Student: The target is hydrogenase maturation factor HypA from a Deltaproteobacteria bacterium.

Target sequence: MHELGIARDILDIAVAEAGKHGSRRITRVDIEVGVLRGVVPENLAFLFGYAAKGTIAEGARLSIEEQPARVDCGACGPAEVRAFIVGCPECGSPTARIDGGDALRILSIEIDDPPPREA

Starting minibinder: QNSLPPGVQQLSPGKYRIRFTREITAADIILALLKMLNASSDPEERRELISDIEYWRPERRREEAKQQ

Tutor: All the structures and binding effects here are computed, not measured.

Student: What happens with Y16->R, I24->E and D28->A in the binder?

Tutor: There is a large predicted loss. No reliable pose emerges, so only the old contacts can guide us. Binder Y16 lies against target I111 and P114, while I24 nestles among target D9, I10, L104, R105 and I106. A carboxylate in that largely hydrophobic site is a plausible cause, though the edits come together. The starting design remains the parent.

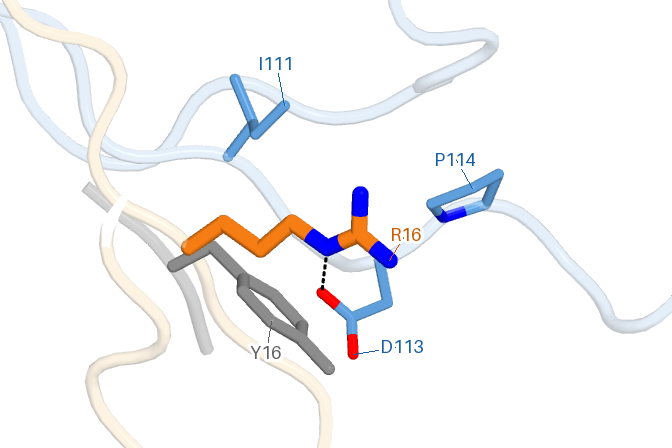
Y16->R beside target I111, D113 and P114, with the old side chain gray, the new one orange and target residues blue. Only one of the repeated predictions is pictured each time, with dashes for its possible hydrogen bonds; the text follows the consensus of the predictions, so the two can differ.

Student: How about K15->Y, F20->Y and L49->I?

Tutor: Predicted binding is weaker, so the parent stays. Binder F20, in a loop, touches target I13, E17, I106, S108 and I109. Tyrosine keeps the backbone hydrogen bond to target L107 but loses the packing with I106, S108 and I109, suggesting that its hydroxyl fits poorly. Binder Y15 gains contact with target D112, and position 49 only grazes target L4 either way.

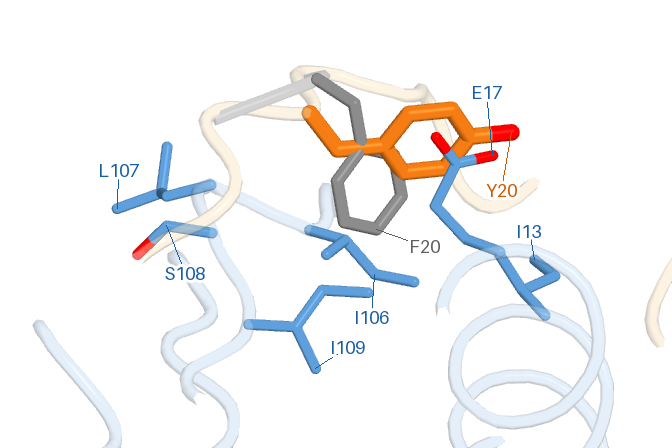
F20->Y among target I13, E17 and I106 to I109.

Student: And L11->F, E23->N and L49->I?

Tutor: Predicted binding is essentially unchanged. Binder F11 rests on target E110 as leucine did, and N23 replaces a salt bridge to target R105 with a hydrogen bond, so a neutral polar partner may suffice there. L49->I appears in this mutant too, making it a less likely cause of the previous loss. The parent stays.

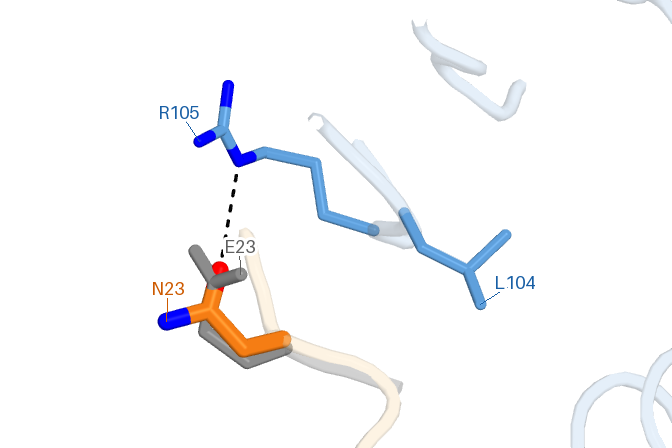
E23->N near target L104 and R105.

Student: What do K15->Q and Y16->W do?

Tutor: They are computed to be neutral, and neither is kept. Both sit on the binder's second strand, which pairs with a target strand. W16 preserves the backbone hydrogen bond to target I111 and the packing on I111 and P114. Q15, like the lysine, hardly reaches the target.

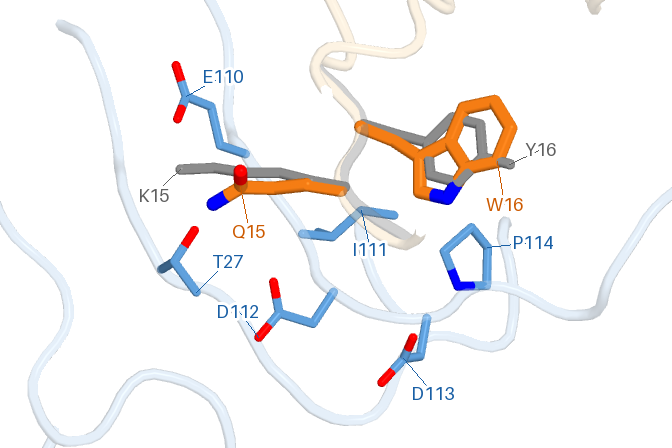
Y16->W and K15->Q near target T27 and E110 to P114.

Student: What about L11->S, I18->T and D28->E?

Tutor: This mutant is expected to reduce affinity sharply and is dropped. Binder I18 packs against target H21, I109 and I111; threonine loses I111 and brings a hydroxyl to a mostly nonpolar patch. S11 trades packing on target E110 for a hydrogen bond, and binder R17 loses its salt bridge to E110. E28 still puts negative charge near target D9. Several of these changes could contribute.

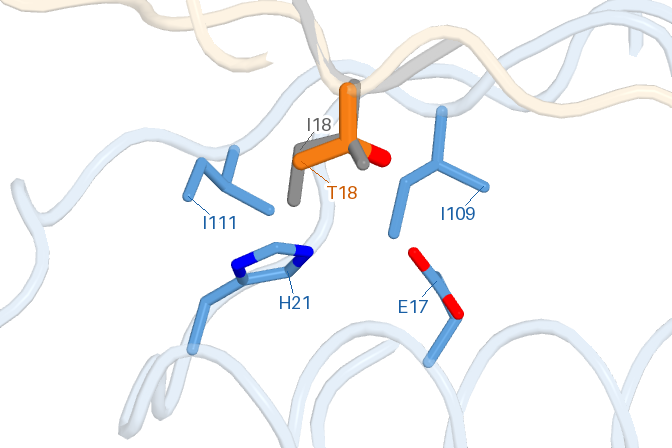
I18->T beside target E17, H21, I109 and I111.

Student: How does I18->V with D28->S fare?

Tutor: It gives a predicted gain and becomes the parent. Valine stays nonpolar and keeps the contacts with target H21, I109 and I111. In the binder's first helix, S28 hydrogen-bonds to target D9, where aspartate had faced a like charge, and binder A32 now touches D9 too. Replacing repulsion with a hydrogen bond is an attractive explanation, but neither edit is tested alone.

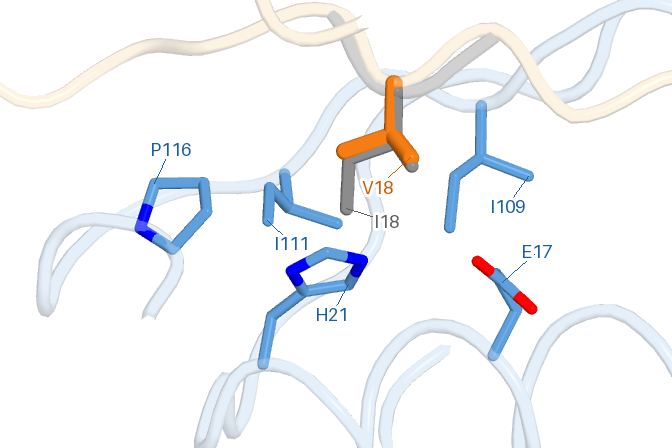
I18->V with target E17, H21, I109, I111 and P116.

Student: On that parent, what about S3->G, K35->G and I50->R?

Tutor: Predicted binding is stronger, and these edits are carried forward into a new parent. The contacts do not explain why. Binder G3 only brushes the target's tail at R117 to A119, G35 gives up the lysine's faint contact with target D12, and position 50 has no lasting contact before or after.

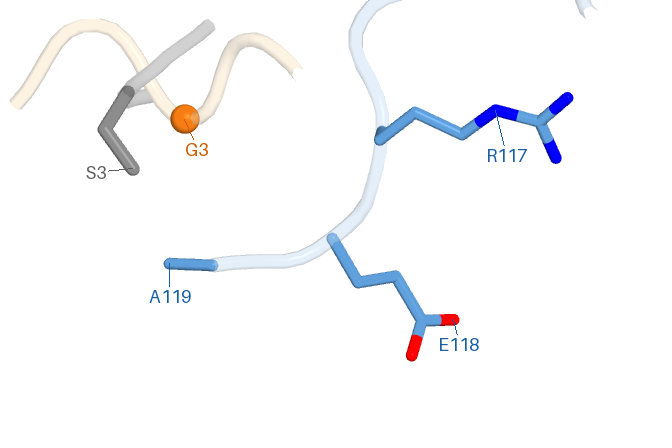
S3->G near target R117, E118 and A119.

Student: What comes of Y16->F, V18->T and I29->R?

Tutor: The combination is computed to be strongly unfavorable, so the parent stays. Binder T18 loses packing on target I109 and I111, again suggesting a poor place for a hydroxyl. R29 forms a salt bridge with target D9 but gives up isoleucine's contact with I6, and nearby binder I24 loses target I10, R105 and I106. F16 keeps its backbone bond and touches target P114 and P115. The new salt bridge apparently cannot make up for the lost packing.

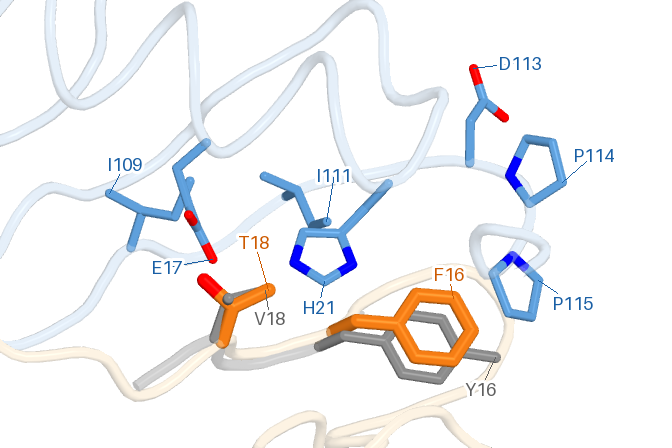
V18->T and Y16->F near target H21, I109, I111, P114 and P115.

Student: And F20->L, S28->Y and D52->N?

Tutor: A large loss is predicted, with no dependable pose, and the mutant is set aside. Leucine might fit the site around target I13 and I109 less well than phenylalanine, or tyrosine might be too bulky where serine bonds to target D9. Binder D52 had only marginal contacts. Without a pose, these remain guesses.

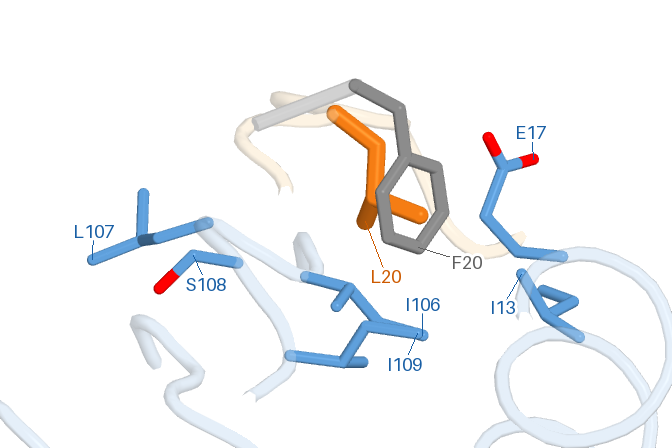
F20->L with target I13, E17 and I106 to I109.

Student: What about E23->L, S28->N and E59->D?

Tutor: Predicted binding is far weaker, again without a trustworthy pose, so nothing is kept. Each edit alters a polar link in the parent: binder E23 to target R105, S28 to D9, and E59 to R37. Leucine cannot hydrogen-bond through its side chain as N23 did, and the shorter D59 may not reach, but the effects cannot be separated.

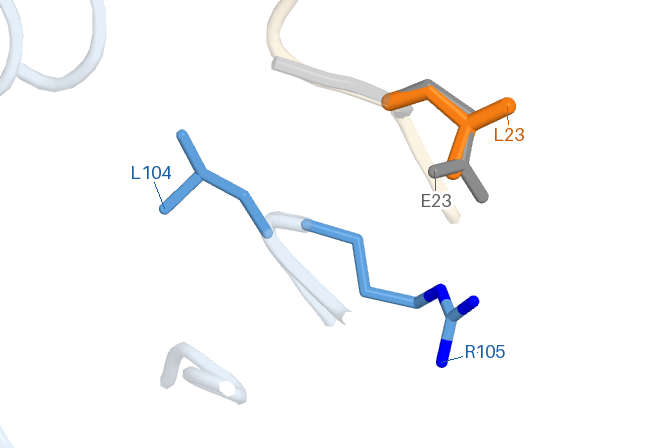
E23->L near target L104 and R105.

Student: How do Y16->W, I29->V and W56->Y compare with the parent?

Tutor: They are about level in predicted binding, and the parent stays. Binder V29 retains the contacts with target G5, I6 and D9, so a smaller nonpolar side chain seems acceptable. Y56, in the second helix, exchanges packing on target I6 for packing and a hydrogen bond at H2. W16 adds contact with target I111, P115 and P116.

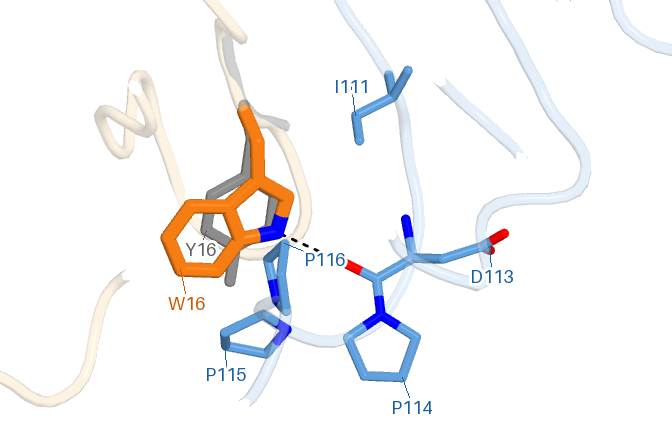
Y16->W beside target I111 and D113 to P116.

Student: What happens with V18->M, E23->V and T25->N?

Tutor: They are expected to reduce affinity greatly and are not kept. The pose shifts: binder F20 leaves target I13, S28 loses its bond to D9, and I29 leaves G5. V23 cannot form the salt bridge to target R105, and N25 has no stable contact. M18 keeps valine's contacts and adds target E17, so lost packing there is not an evident cause.

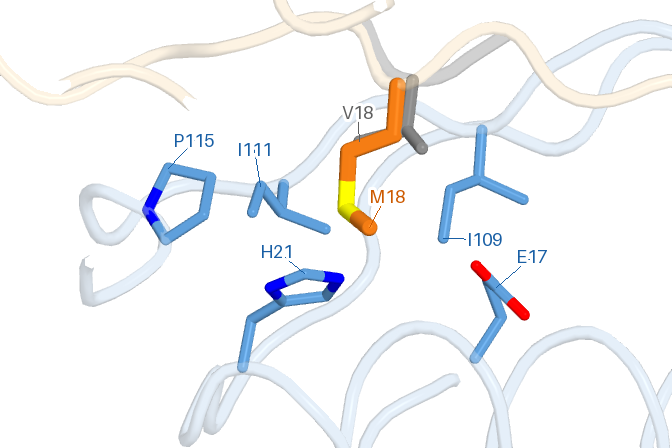
V18->M among target E17, H21, I109, I111 and P115.

Student: And M36->Y, L49->W and Y55->F?

Tutor: These bring a large predicted loss, leaving the parent in place. In the parent, binder M36 lies on target L4 and R8, L49 skims L4, and Y55 touches H2. The binder now shifts, none of the new side chains holds a contact, and the bond from S28 to target D9 disappears. The bulkier rings at 36 and 49 may keep the binder's helices from settling against the target's first helix.

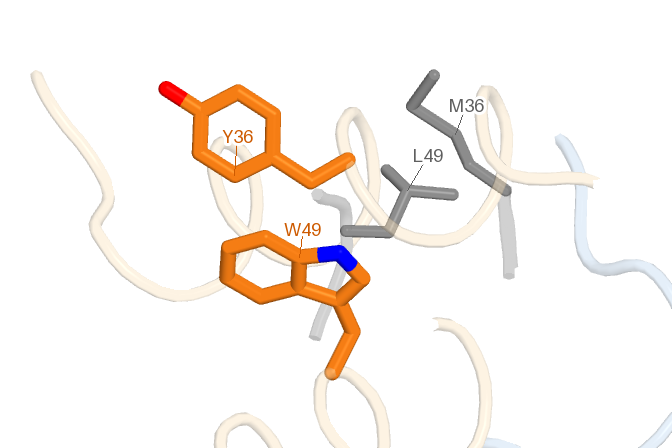
M36->Y and L49->W, with the old binder laid onto the new pose and no target residue near enough to draw.

Student: What about G3->N, K15->R and Y55->F?

Tutor: No real change in binding is predicted, and the parent stays. Binder R15 keeps the salt bridge that K15 makes with target E110 in this parent, and N3 gains a backbone hydrogen bond with target R117. F55 still touches target H2, which points toward positions 36 and 49 for the previous loss.

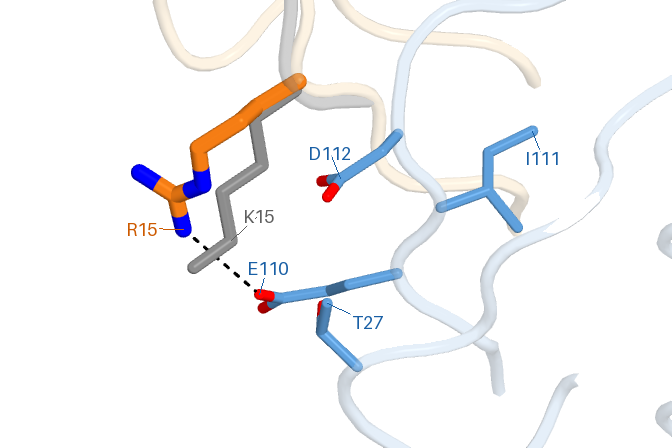
K15->R near target T27, E110, I111 and D112.

Student: How does T21->L with I24->D turn out?

Tutor: It is computed to be highly unfavorable, yields no credible pose and is dropped. Binder T21 only skirts target R105 to L107, whereas I24 packs on I10, L104 and I106, close to the acidic D9. Both mutants with an acid at 24 lose their pose, which suggests a need for a hydrophobic side chain, although both carry other edits.

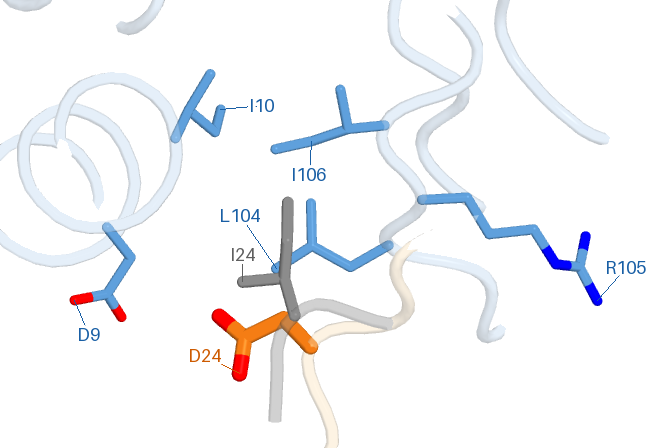
I24->D among target D9, I10, L104, R105 and I106.

Student: And R17->A, R22->A and D52->E?

Tutor: Predicted binding stays about the same, as does the parent. Binder A17 gives up the salt bridge to target E110. A22 loses packing on target I13 but sheds a like charge near K20 and keeps its backbone bond to I106. E52 reaches target H2 with a hydrogen bond. Either the arginines add little, or gains and losses cancel.

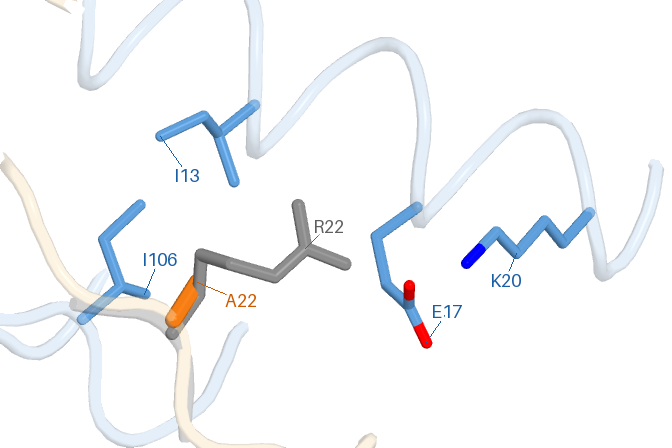
R22->A near target I13, E17, K20 and I106.

Student: What do P5->A, Y16->W and D52->E give?

Tutor: Their computed effect is negligible, so they are not kept. Binder A5 loosens proline's contacts with target H21 and R117, W16 lies against target P115 and P116, and E52 again bonds to H2. These trades at the edges of the interface seem to matter little overall.

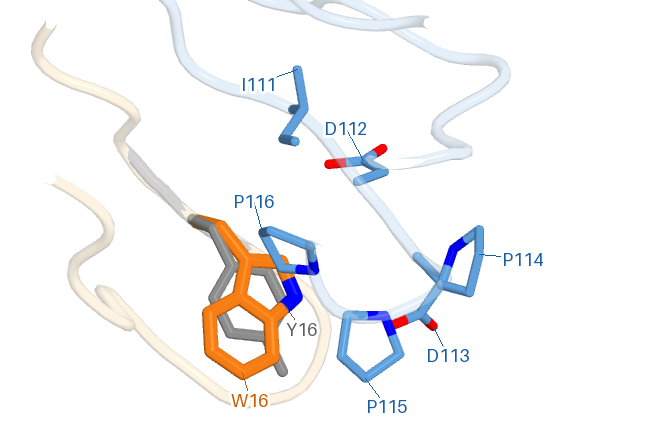
Y16->W alongside target I111 to P116.

Student: How about F20->M and R22->V?

Tutor: The pair is predicted to be neutral, and the parent stays. Binder M20 loses target I13 but retains E17, I106, S108 and I109, while V22 touches I13 and removes the charge near K20. Flexible methionine may follow this surface better than tyrosine or leucine, so a ring seems optional. The salt bridge from binder E59 to target R37 also disappears, with no net cost.

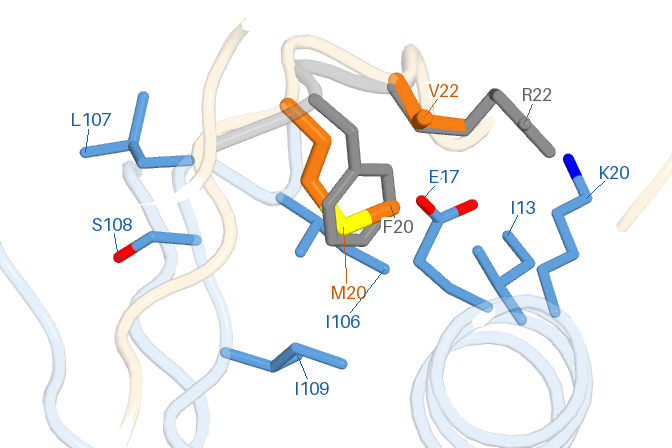
F20->M and R22->V near target I13, E17, K20 and I106 to I109.

Student: And Y16->W with A32->V?

Tutor: There is neither a predicted gain nor a loss, so the parent is retained. Binder V32 touches target R8 and D9 just as alanine does. W16 packs on target I111 and P115 and hydrogen-bonds to the backbone of D113, but once more its extra contacts bring no computed benefit.

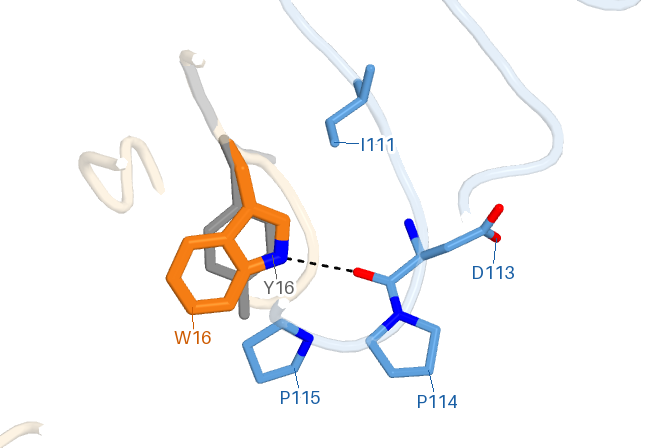
Y16->W beside target I111, D113, P114 and P115.

Student: Which design is best overall?

Tutor: The one carrying S3->G, I18->V, D28->S, K35->G and I50->R. Its predicted binding is much stronger than the starting design's, and its interface is modelled with confidence.

Final sequence: QNGLPPGVQQLSPGKYRVRFTREITAASIILALLGMLNASSDPEERRELRSDIEYWRPERRREEAKQQ

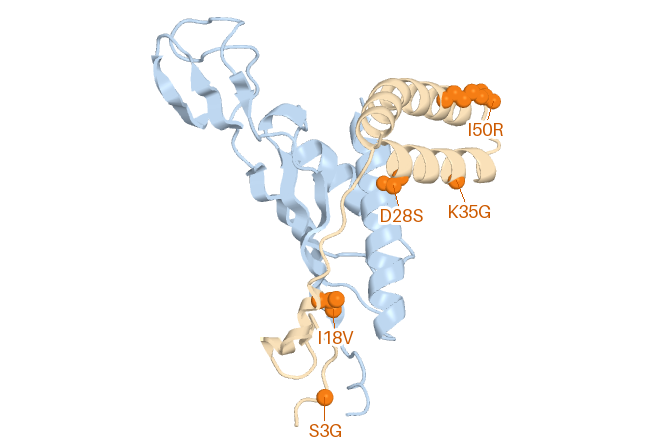
The final complex, with the target pale blue, the binder pale orange and side chains that differ from the start as orange spheres.

Student: So what does this target want from a binder?

Tutor: The predictions favor backbone pairing from binder positions 16 to 24 along target I111 to L104, supported by nonpolar side chains: valine or isoleucine at 18, phenylalanine or methionine at 20, and isoleucine at 24. Against the target's first helix, they favor a small hydrogen-bonding serine at 28 facing D9, isoleucine or valine at 29, and methionine at 36. Position 23 does best with a polar partner for target R105, and 16 accepts tyrosine or tryptophan.

They argue against acids at 24 or 28, threonine at 18, tyrosine at 20, arginine at 29, nonpolar residues at 23, and bulky rings at 36 and 49. Those warnings are inferences from combined edits. Extra contacts with the target's tail or H2 are not enough on their own to improve predicted binding.